# Fitting a minibinder along the helices of a PspA/IM30 protein

A long helical surface poses an awkward chemical problem. Its oily side chains are strung out among charged and polar ones, so a binder has to cover the grease while leaving the polar groups either partnered or wet. The target here, a PspA/IM30 family protein from Planctomycetota, presented such a surface to a 67-residue, two-helix minibinder.

All structures and binding effects below were computed, and none was tested at the bench.

Target sequence: MSTSDVRNIDSLQRLRTGVLSMADSWEKTLQEIRISIHRADQYFGDEVPRYWRHQTELAERELTEAKDNLQQKQSSARAGDRVSALEAQKRVAAAKARLDLCRDRYRTAKSLAIEIRHQCDELLGPLADMTEHSDNLLPAAALKLGTLLEWLHRYADAAQLPVSPDEAFASPTGPPSDPPPDPPASDAP

Starting binder and first lead: SEEAAEKLREDVKEAIRQLPDGEITAKEFREKVAEPLEKFQEAIFEELDEVFEELEEELRENYGIDA

Predicted starting complex, target first:
């Protein structure tokens, strides 16, 4: 086996190693993307709407408390209570504004959650297609290369065996090879 | 394909970052993920085709083997 043949086998081995490394990198990248999409779906689908629902509940409580406080201040005839009634009116206005904001944010969050789920589901098909290719195509390519390398290694090893006429006739020509019964090399050359 | 994989990861991260600020819609988010995903797939298949073309050429030239 020549030096050129040894270099070519090493080149094919590096190519096979590269294909396997690429398959591993491809699979890891797709899994990272799938995880990222799932986390986005969980965050916008569950966490954000839950946050704004809670904020809405808090804002409803504050508005109720502000309205009760205003009613209490308005029932007093004292002059100091008129100033307090103005501050209570400001508190009610602020509570209404906050509640309106929270309700709008909750409504928007629920709408986004539905749409994000739909758009994430639309991505599952392409990701599954790419995952199928990673699981089937790249390992099949690596298997083909491995088979070729096994054949090339057998050729290299056979070329280094001590030569005998019977063994040379038994090389892969098909099943079964009949070795000649006559002694080889009864005549010189 | 390493470069394409890095671009895919960065584009997905950026698209996820833009959603809370309202800079993009959910459909725009999907498009911002789908486009680099398709580009990554194209890059991988192109690289794979090049690998098999190199293998086929090496086998033909050095070993006389047709793929």
């Amino acid at each position: 086996m020549s030096t050129s043949d040894v270099r070519n086998i090493d080149s094919l081995q590096r190519l096979r190693t590269g294909v396997l490394s690429m398959a591993d990198s491809w699979e890891k990248t797709l899994q990272e993307i799938r995880i990222s999409i799932h986390r986005a779906d969980q965050y916008f689908g569950d966490e954000v709407p839950r946050y704004w629902r809670h904020q809405t509940e808090l804002a409803e409580r504050e508005l109720t408390e502000a309205k009760d406080n205003l009613q209490q201040k308005q029932s007093s005839a004292r002059a100091g209570d008129r100033v307090s009634a103005l501050e209570a009116q400001k508190r009610v206005a602020a509570a209404k504004a906050r509640l309106d904001l929270c309700r709008d944010r909750y409504r928007t969050a629920k709408s986004l959650a539905i749409e994000i789920r739909h758009q994430c589901d639309e991505l599952l098909g392409p990701l599954a297609d790419m995952t199928e290719h990673s699981d089937n195509l790249l390992p099949a390519a690596a298997l083909k290369l491995g088979t070729l390398l096994e054949w090339l290694h057998r050729y290299a090893d056979a070329a280094q065996l001590p030569v005998s006429p019977d063994e040379a006739f038994a090389s892969p020509t098909g099943p079964p090879s009949d070795p000649p019964p006559d002694p080889p090399a009864s005549d010189a050359p | 394909s390493e470069e394409a994989a890095e671009k895919l990861r960065e584009d997905v991260k950026e698209a996820i970052r833009q959603l809370p600020d309202g800079e993009i819609t959910a459909k725009e988010f999907r498009e911002k993920v789908a486009e680099p995903l398709e580009k990554f797939q194209e890059a991988i298949f192109e690289e794979l085709d090049e690998v098999f073309e190199e293998l086929e050429e090496e086998l033909r030239e050095n070993y006389g083997i047709d793929a």

## Arg9 to His

In the binder's first helix, Arg9 formed a hydrogen bond to target Thr29 and a salt bridge with target Glu32. Replacing it with histidine was predicted to impair binding severely, so the starting design remained the current lead.

The mutant could not be placed reliably on the target. Histidine is shorter and mostly neutral, and probably could not stand in for arginine opposite the glutamate.

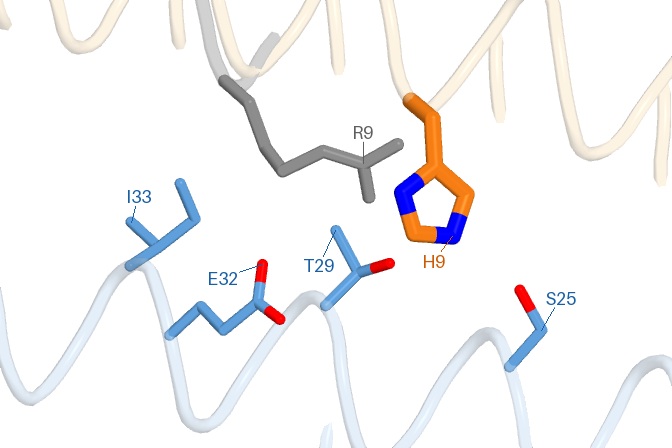
Arg9 to His, overlaid on the earlier pose near target Thr29 and Glu32, with the old side chain gray, the new one orange and target residues blue. In every panel, a dashed line is a polar contact in that particular model; the text goes by what most predictions agree on, which may be fewer bonds.

## Pro20 to Val

Binder Pro20, late in the first helix, rested against target Phe44. The valine mutant ranked far better and became the current lead.

Val20 touched both Tyr43 and Phe44 of the target. Its branched, nonpolar side chain likely suited this aromatic pair, and removing proline may also have relaxed the helix. Elsewhere, binder Ala5 and Ala26 gained contacts, while Ile16 lost target Ala40.

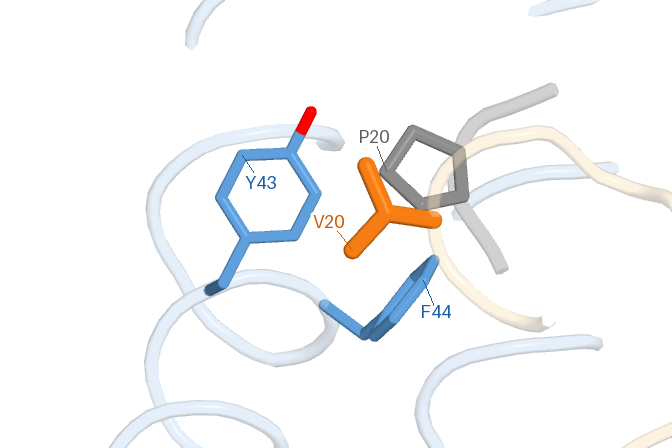
Pro20 to Val beside target Tyr43 and Phe44.

## Arg9 to Ile, Ala26 to Gly, Phe45 to Leu, Val51 to Tyr

This mutant changed Arg9, the partner of target Glu32, along with three residues in the binder's second helix. Ala26 sat against target Glu115, Ile116 and Gln119, Phe45 against target Trp26, His133 and Leu137, and Val51 against target Leu15. The combination ranked worse and was dropped.

Ile9 touched target Thr29 and Glu32 without bonding to them, Gly26 made only faint contact, and Leu45 kept just target His133. Tyr51 still met target Leu15. Lost polar bonds and thinner packing could both have contributed.

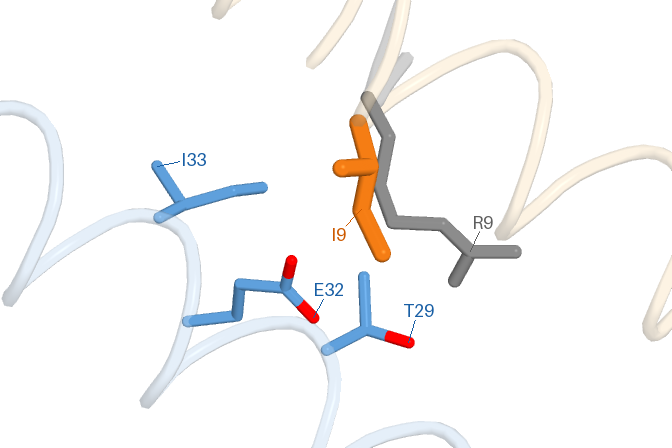
Arg9 to Ile beside target Thr29, Glu32 and Ile33.

## Leu8 to Tyr, Leu37 to Tyr, Phe52 to Ile, Leu55 to Arg

Binder Leu8 lay on target Ile33, Leu37 on target Leu127 and Met130, Phe52 on target Ala141, and Leu55 among target Leu12, Leu15 and Leu145. Together, the mutations were predicted to diminish binding sharply, and the current lead stayed.

No dependable bound structure emerged. A charge among leucines and bulky tyrosines at aliphatic contacts were both plausible causes.

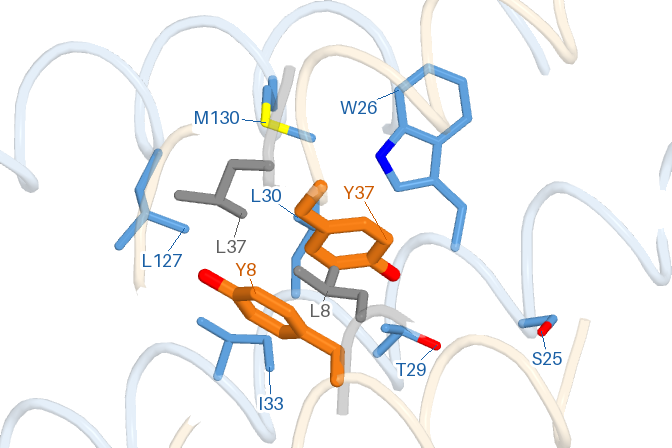
Leu37 to Tyr and Leu8 to Tyr, overlaid on the earlier pose near target Ile33, Leu127 and Met130.

## Gln41 to Glu

Midway along the binder's second helix, Gln41 leaned on target Met130. Glutamate left predicted binding essentially unchanged and was not kept.

Similar in shape, Glu41 preserved that contact and added a hydrogen bond to target His133. The cost of drawing a charge partly out of water may have offset the new bond.

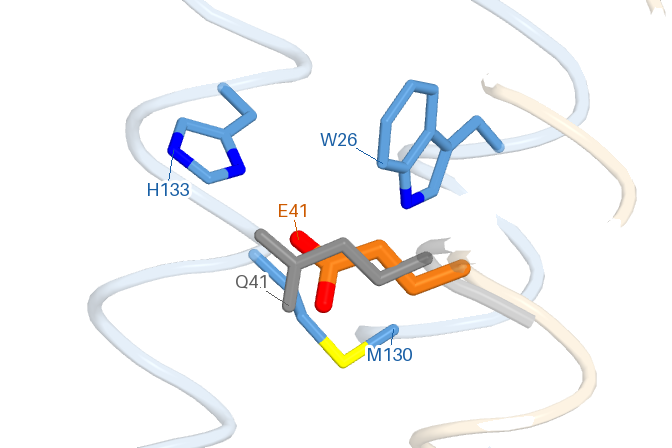
Gln41 to Glu beside target Trp26, Met130 and His133.

## Ala26 to Met

Binder Ala26 nestled against target Glu115, Ile116 and Gln119. With methionine there, the design ranked far worse and was set aside.

Its position on the target became uncertain. Alanine probably allowed a close approach between helices that a longer side chain would disturb.

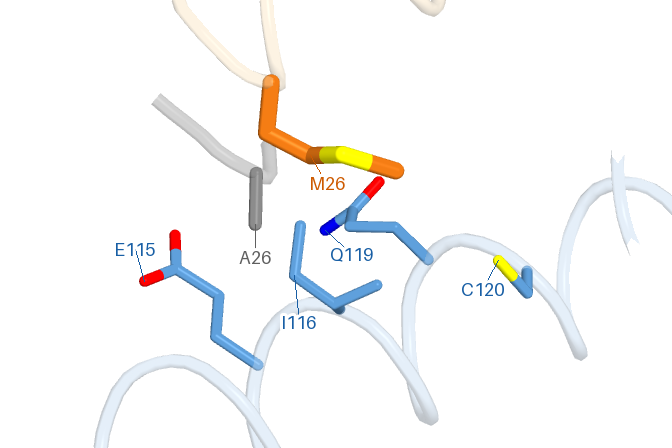
Ala26 to Met beside target Glu115, Ile116, Gln119 and Cys120.

## Leu55 to Phe, Glu58 to Ile, Tyr63 to Phe, Ala67 to Val

Toward the binder's C-terminus, Leu55 contacted target Leu12, Leu15 and Leu145, Glu58 grazed target Asn8, and Tyr63 met target Leu152. Ala67, in the tail, had no consistent partner. This set was predicted to improve binding and joined Val20 in the current lead.

Phe55 kept the old contacts and reached target Leu148 and Leu149. Ile58 settled on target Asn8 and Leu12, Phe63 added target Asp5 and Asn8, and Val67 only brushed a target loop. Fuller coverage of the leucine-rich patch likely helped, though no single mutation could be credited.

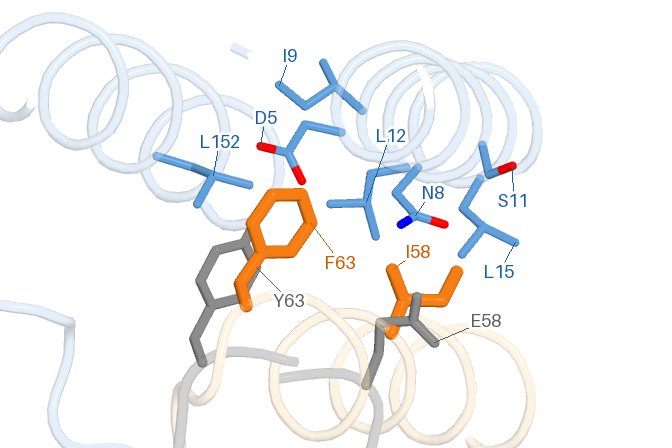
Tyr63 to Phe and Glu58 to Ile near target Asp5, Asn8, Leu12 and Leu152.

## Val12 to Leu, Lys27 to Asn, Leu37 to Trp, Phe63 to Tyr

Binder Val12 touched target Ile33, Lys27 target Gln119, and Leu37 target Leu127 and Met130. Phe63 lay against target Asp5, Asn8 and Leu152. The mutant ranked far worse, and none of its changes was retained.

There was no trustworthy pose to inspect. Crowding by tryptophan at binder position 37 was one possible explanation.

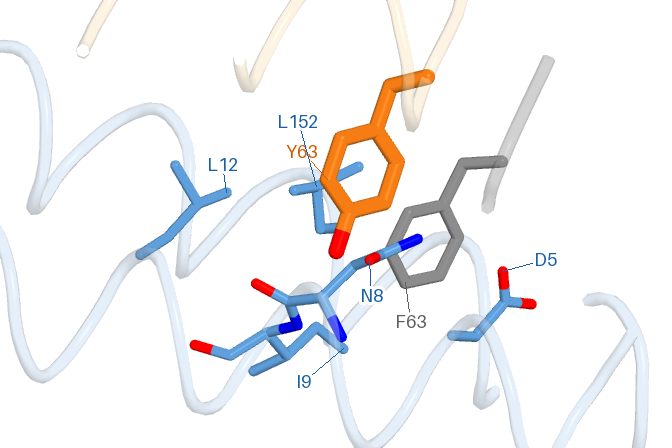
Phe63 to Tyr near target Asp5, Asn8 and Leu152.

## Val51 to Ile

Binder Val51 contacted target Leu15. Lengthening it to isoleucine made no appreciable difference to the ranking, so valine stayed.

Ile51 also reached target Val19 and Met22, and contacts appeared elsewhere. The structure did not explain why these brought no predicted benefit.

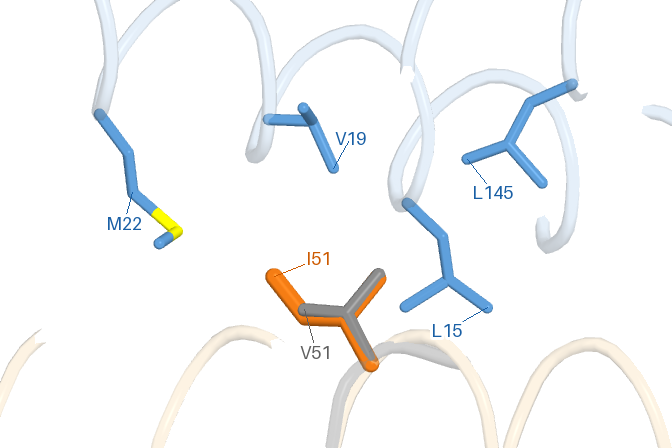
Val51 to Ile beside target Leu15, Val19 and Met22.

## Leu8 to Arg, Phe40 to Leu, Gln41 to Leu, Leu59 to Lys

Binder Leu8 covered target Ile33, while Phe40 and Gln41 shared target Trp26 and Met130. Leu59 skimmed target Leu12 and Leu152. Changing all four was predicted to impair binding greatly, leaving the current lead in place.

The modeled complex was too uncertain to read. Positive charges facing nonpolar residues may have hurt, as may the loss of the ring at binder position 40.

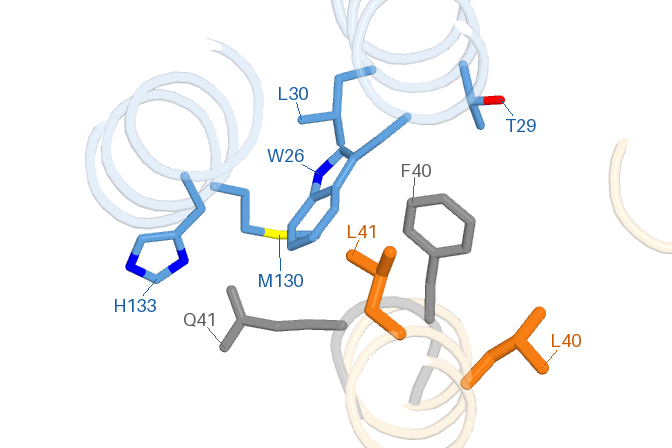
Gln41 to Leu and Phe40 to Leu, overlaid on the earlier pose near target Trp26, Thr29 and Met130.

## Ala26 to Lys, Arg30 to Phe, Phe45 to Leu, Leu48 to Glu

Binder Ala26 and Arg30 both met target Gln119, the arginine through a hydrogen bond. Phe45 touched target Trp26, His133 and Leu137, and Leu48 target Val19 and Leu138. This combination ranked far worse and was discarded.

It found no convincing placement. Likely liabilities included added bulk at binder position 26, a lost hydrogen-bond donor and a carboxylate in an oily site.

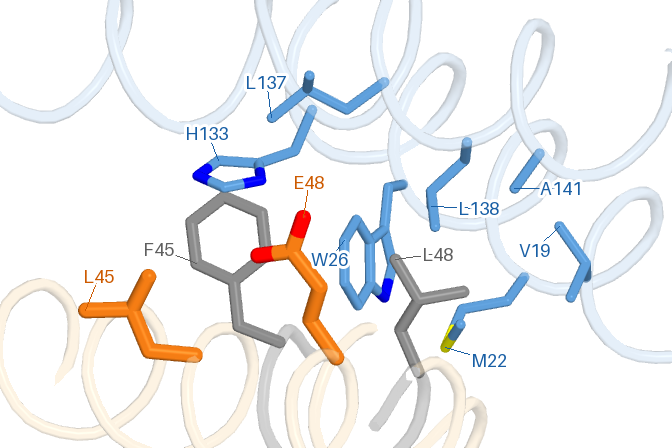
Leu48 to Glu and Phe45 to Leu near target Val19, Trp26, His133 and Leu138.

## Lys27 to Glu

Binder Lys27 lay alongside target Gln119. Reversing its charge was predicted to leave binding about level, and lysine was retained.

Glu27 hardly reached the glutamine, suggesting that neither this contact nor the charge mattered much.

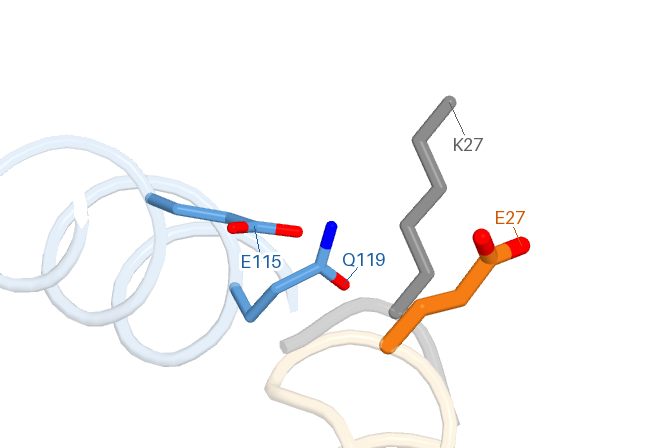
Lys27 to Glu beside target Glu115 and Gln119.

## Arg9 to Lys, Glu47 to Thr, Phe55 to Leu, Leu59 to Met

Binder Arg9 paired with target Glu32, and Glu47 touched target Met22. Phe55 spanned the target's leucine patch, with Leu59 at its fringe. The mutations were predicted to diminish binding and were not adopted.

Lys9 preserved the salt bridge, Thr47 added target Trp26, and Met59 met target Leu148 and Leu152. Leu55, however, held only target Leu15 and Leu145, while binder Gln41 and Phe45 lost target Trp26. These losses may have outweighed the gains.

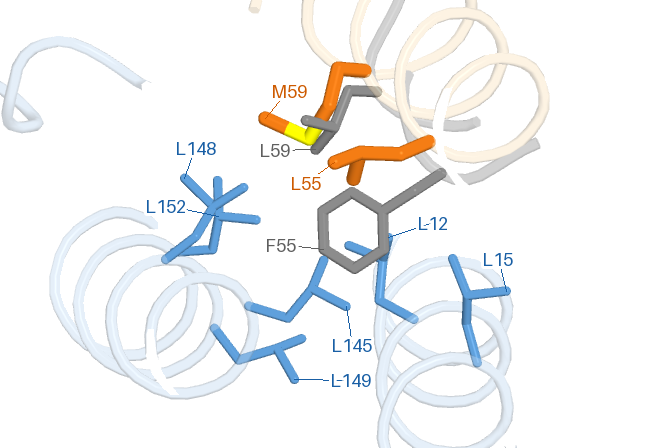
Phe55 to Leu and Leu59 to Met among target Leu12, Leu15, Leu145, Leu148, Leu149 and Leu152.

## Leu19 to Asn

Leu19, in the binder's first helix, bridged target Phe44 and Ile116. The asparagine mutant ranked far worse, so leucine stayed.

Asn19 kept only target Phe44, and several contacts along the binder's second helix disappeared. A polar amide was probably a poor match between two hydrophobic side chains.

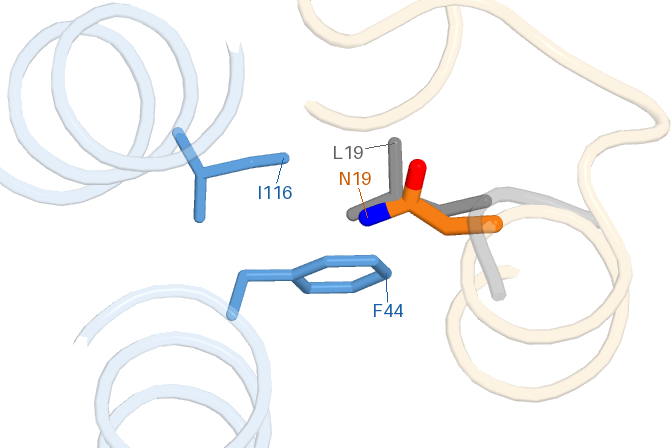
Leu19 to Asn beside target Phe44 and Ile116.

## Ala26 to Gln, Phe40 to Leu, Leu48 to Phe, Phe55 to Gln

Along the binder's second helix, Ala26 adjoined target Ile116, Phe40 target Trp26 and Met130, Leu48 target Val19 and Leu138, and Phe55 the leucine patch. The set was predicted to impair binding heavily and was left behind.

No reliable binding geometry was found. Glutamine may have been too polar at binder position 55 and too long at 26, but the effects could not be separated.

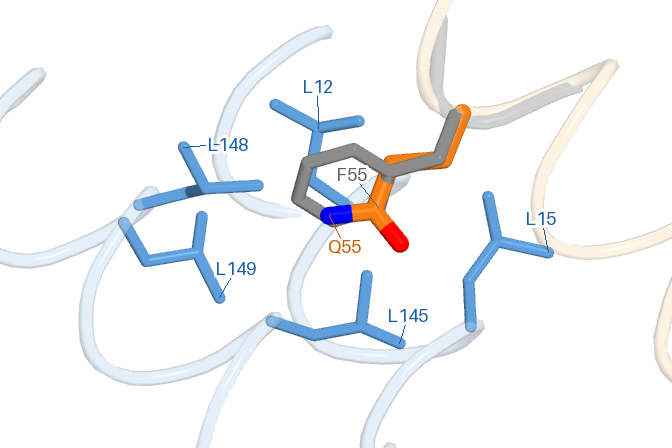
Phe55 to Gln, overlaid on the earlier pose among target Leu12, Leu15, Leu145, Leu148 and Leu149.

## Ala26 to His, Phe40 to Gly, Phe52 to Trp, Glu56 to Phe

Binder Ala26 faced target Glu115, Ile116 and Gln119, Phe40 target Trp26, Thr29 and Met130, and Phe52 target Ala141, Leu145 and Ala188. Glu56 had no regular contact. The mutant ranked worse and did not replace the current lead.

His26 kept alanine's partners, so a larger residue could fit there in this combination. Trp52 met target Lys144, Leu145 and Leu148, and Phe56 found target Phe169. Gly40 nearly lost touch with the target, while binder Ala4, Ala5 and Leu8 picked up target Trp26. That rearrangement may not have made up for the missing ring.

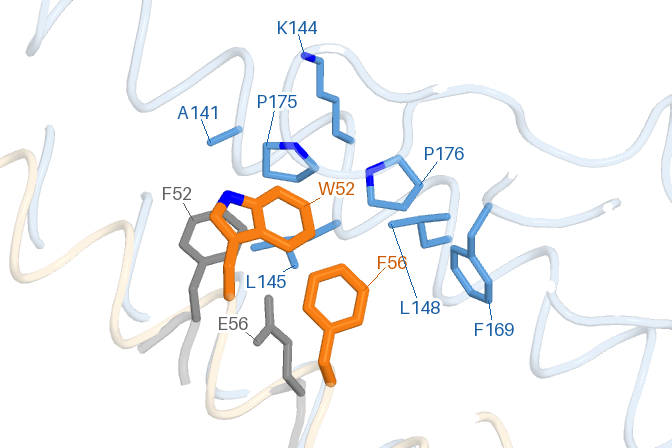
Phe52 to Trp and Glu56 to Phe near target Lys144, Leu145, Leu148 and Phe169.

## The final design and what this target wants

The best design combined Pro20 to Val with Leu55 to Phe, Glu58 to Ile, Tyr63 to Phe and Ala67 to Val. It ranked far better than the start, and its interface was modeled with confidence.

Final sequence: SEEAAEKLREDVKEAIRQLVDGEITAKEFREKVAEPLEKFQEAIFEELDEVFEEFEEILRENFGIDV

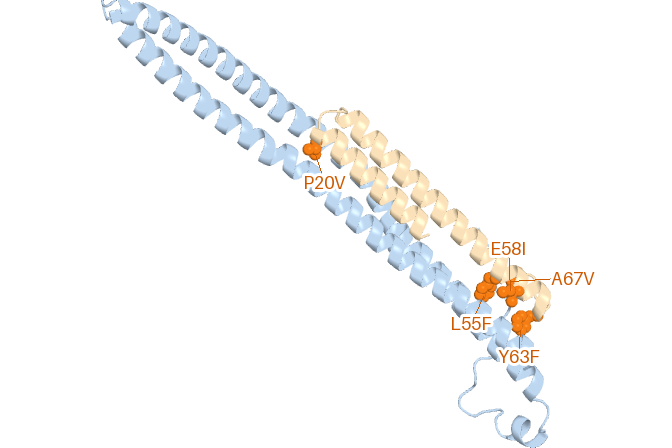
The final complex, with the target pale blue, the binder pale orange and side chains that differ from the start as orange spheres.

The predictions favored a long nonpolar binder face. The clearest evidence came from single mutations, which supported Leu19 and Val20 around target Phe44, a small Ala26 against target Ile116, and Arg9 opposite target Glu32. Grouped mutations pointed, less directly, to aromatic Phe40 and Phe45 around target Trp26, aliphatic leucines at binder positions 8, 37 and 48, and hydrophobic Phe55, Ile58 and Phe63 over the target's leucine patch.

They disfavored histidine at binder position 9, asparagine at 19 and added bulk at 26, as well as combinations that put charges into the oily stripe or removed its rings. Binder positions 27, 41 and 51 tolerated the single changes tried, but an extra hydrogen bond or contact was not in itself enough to boost predicted binding.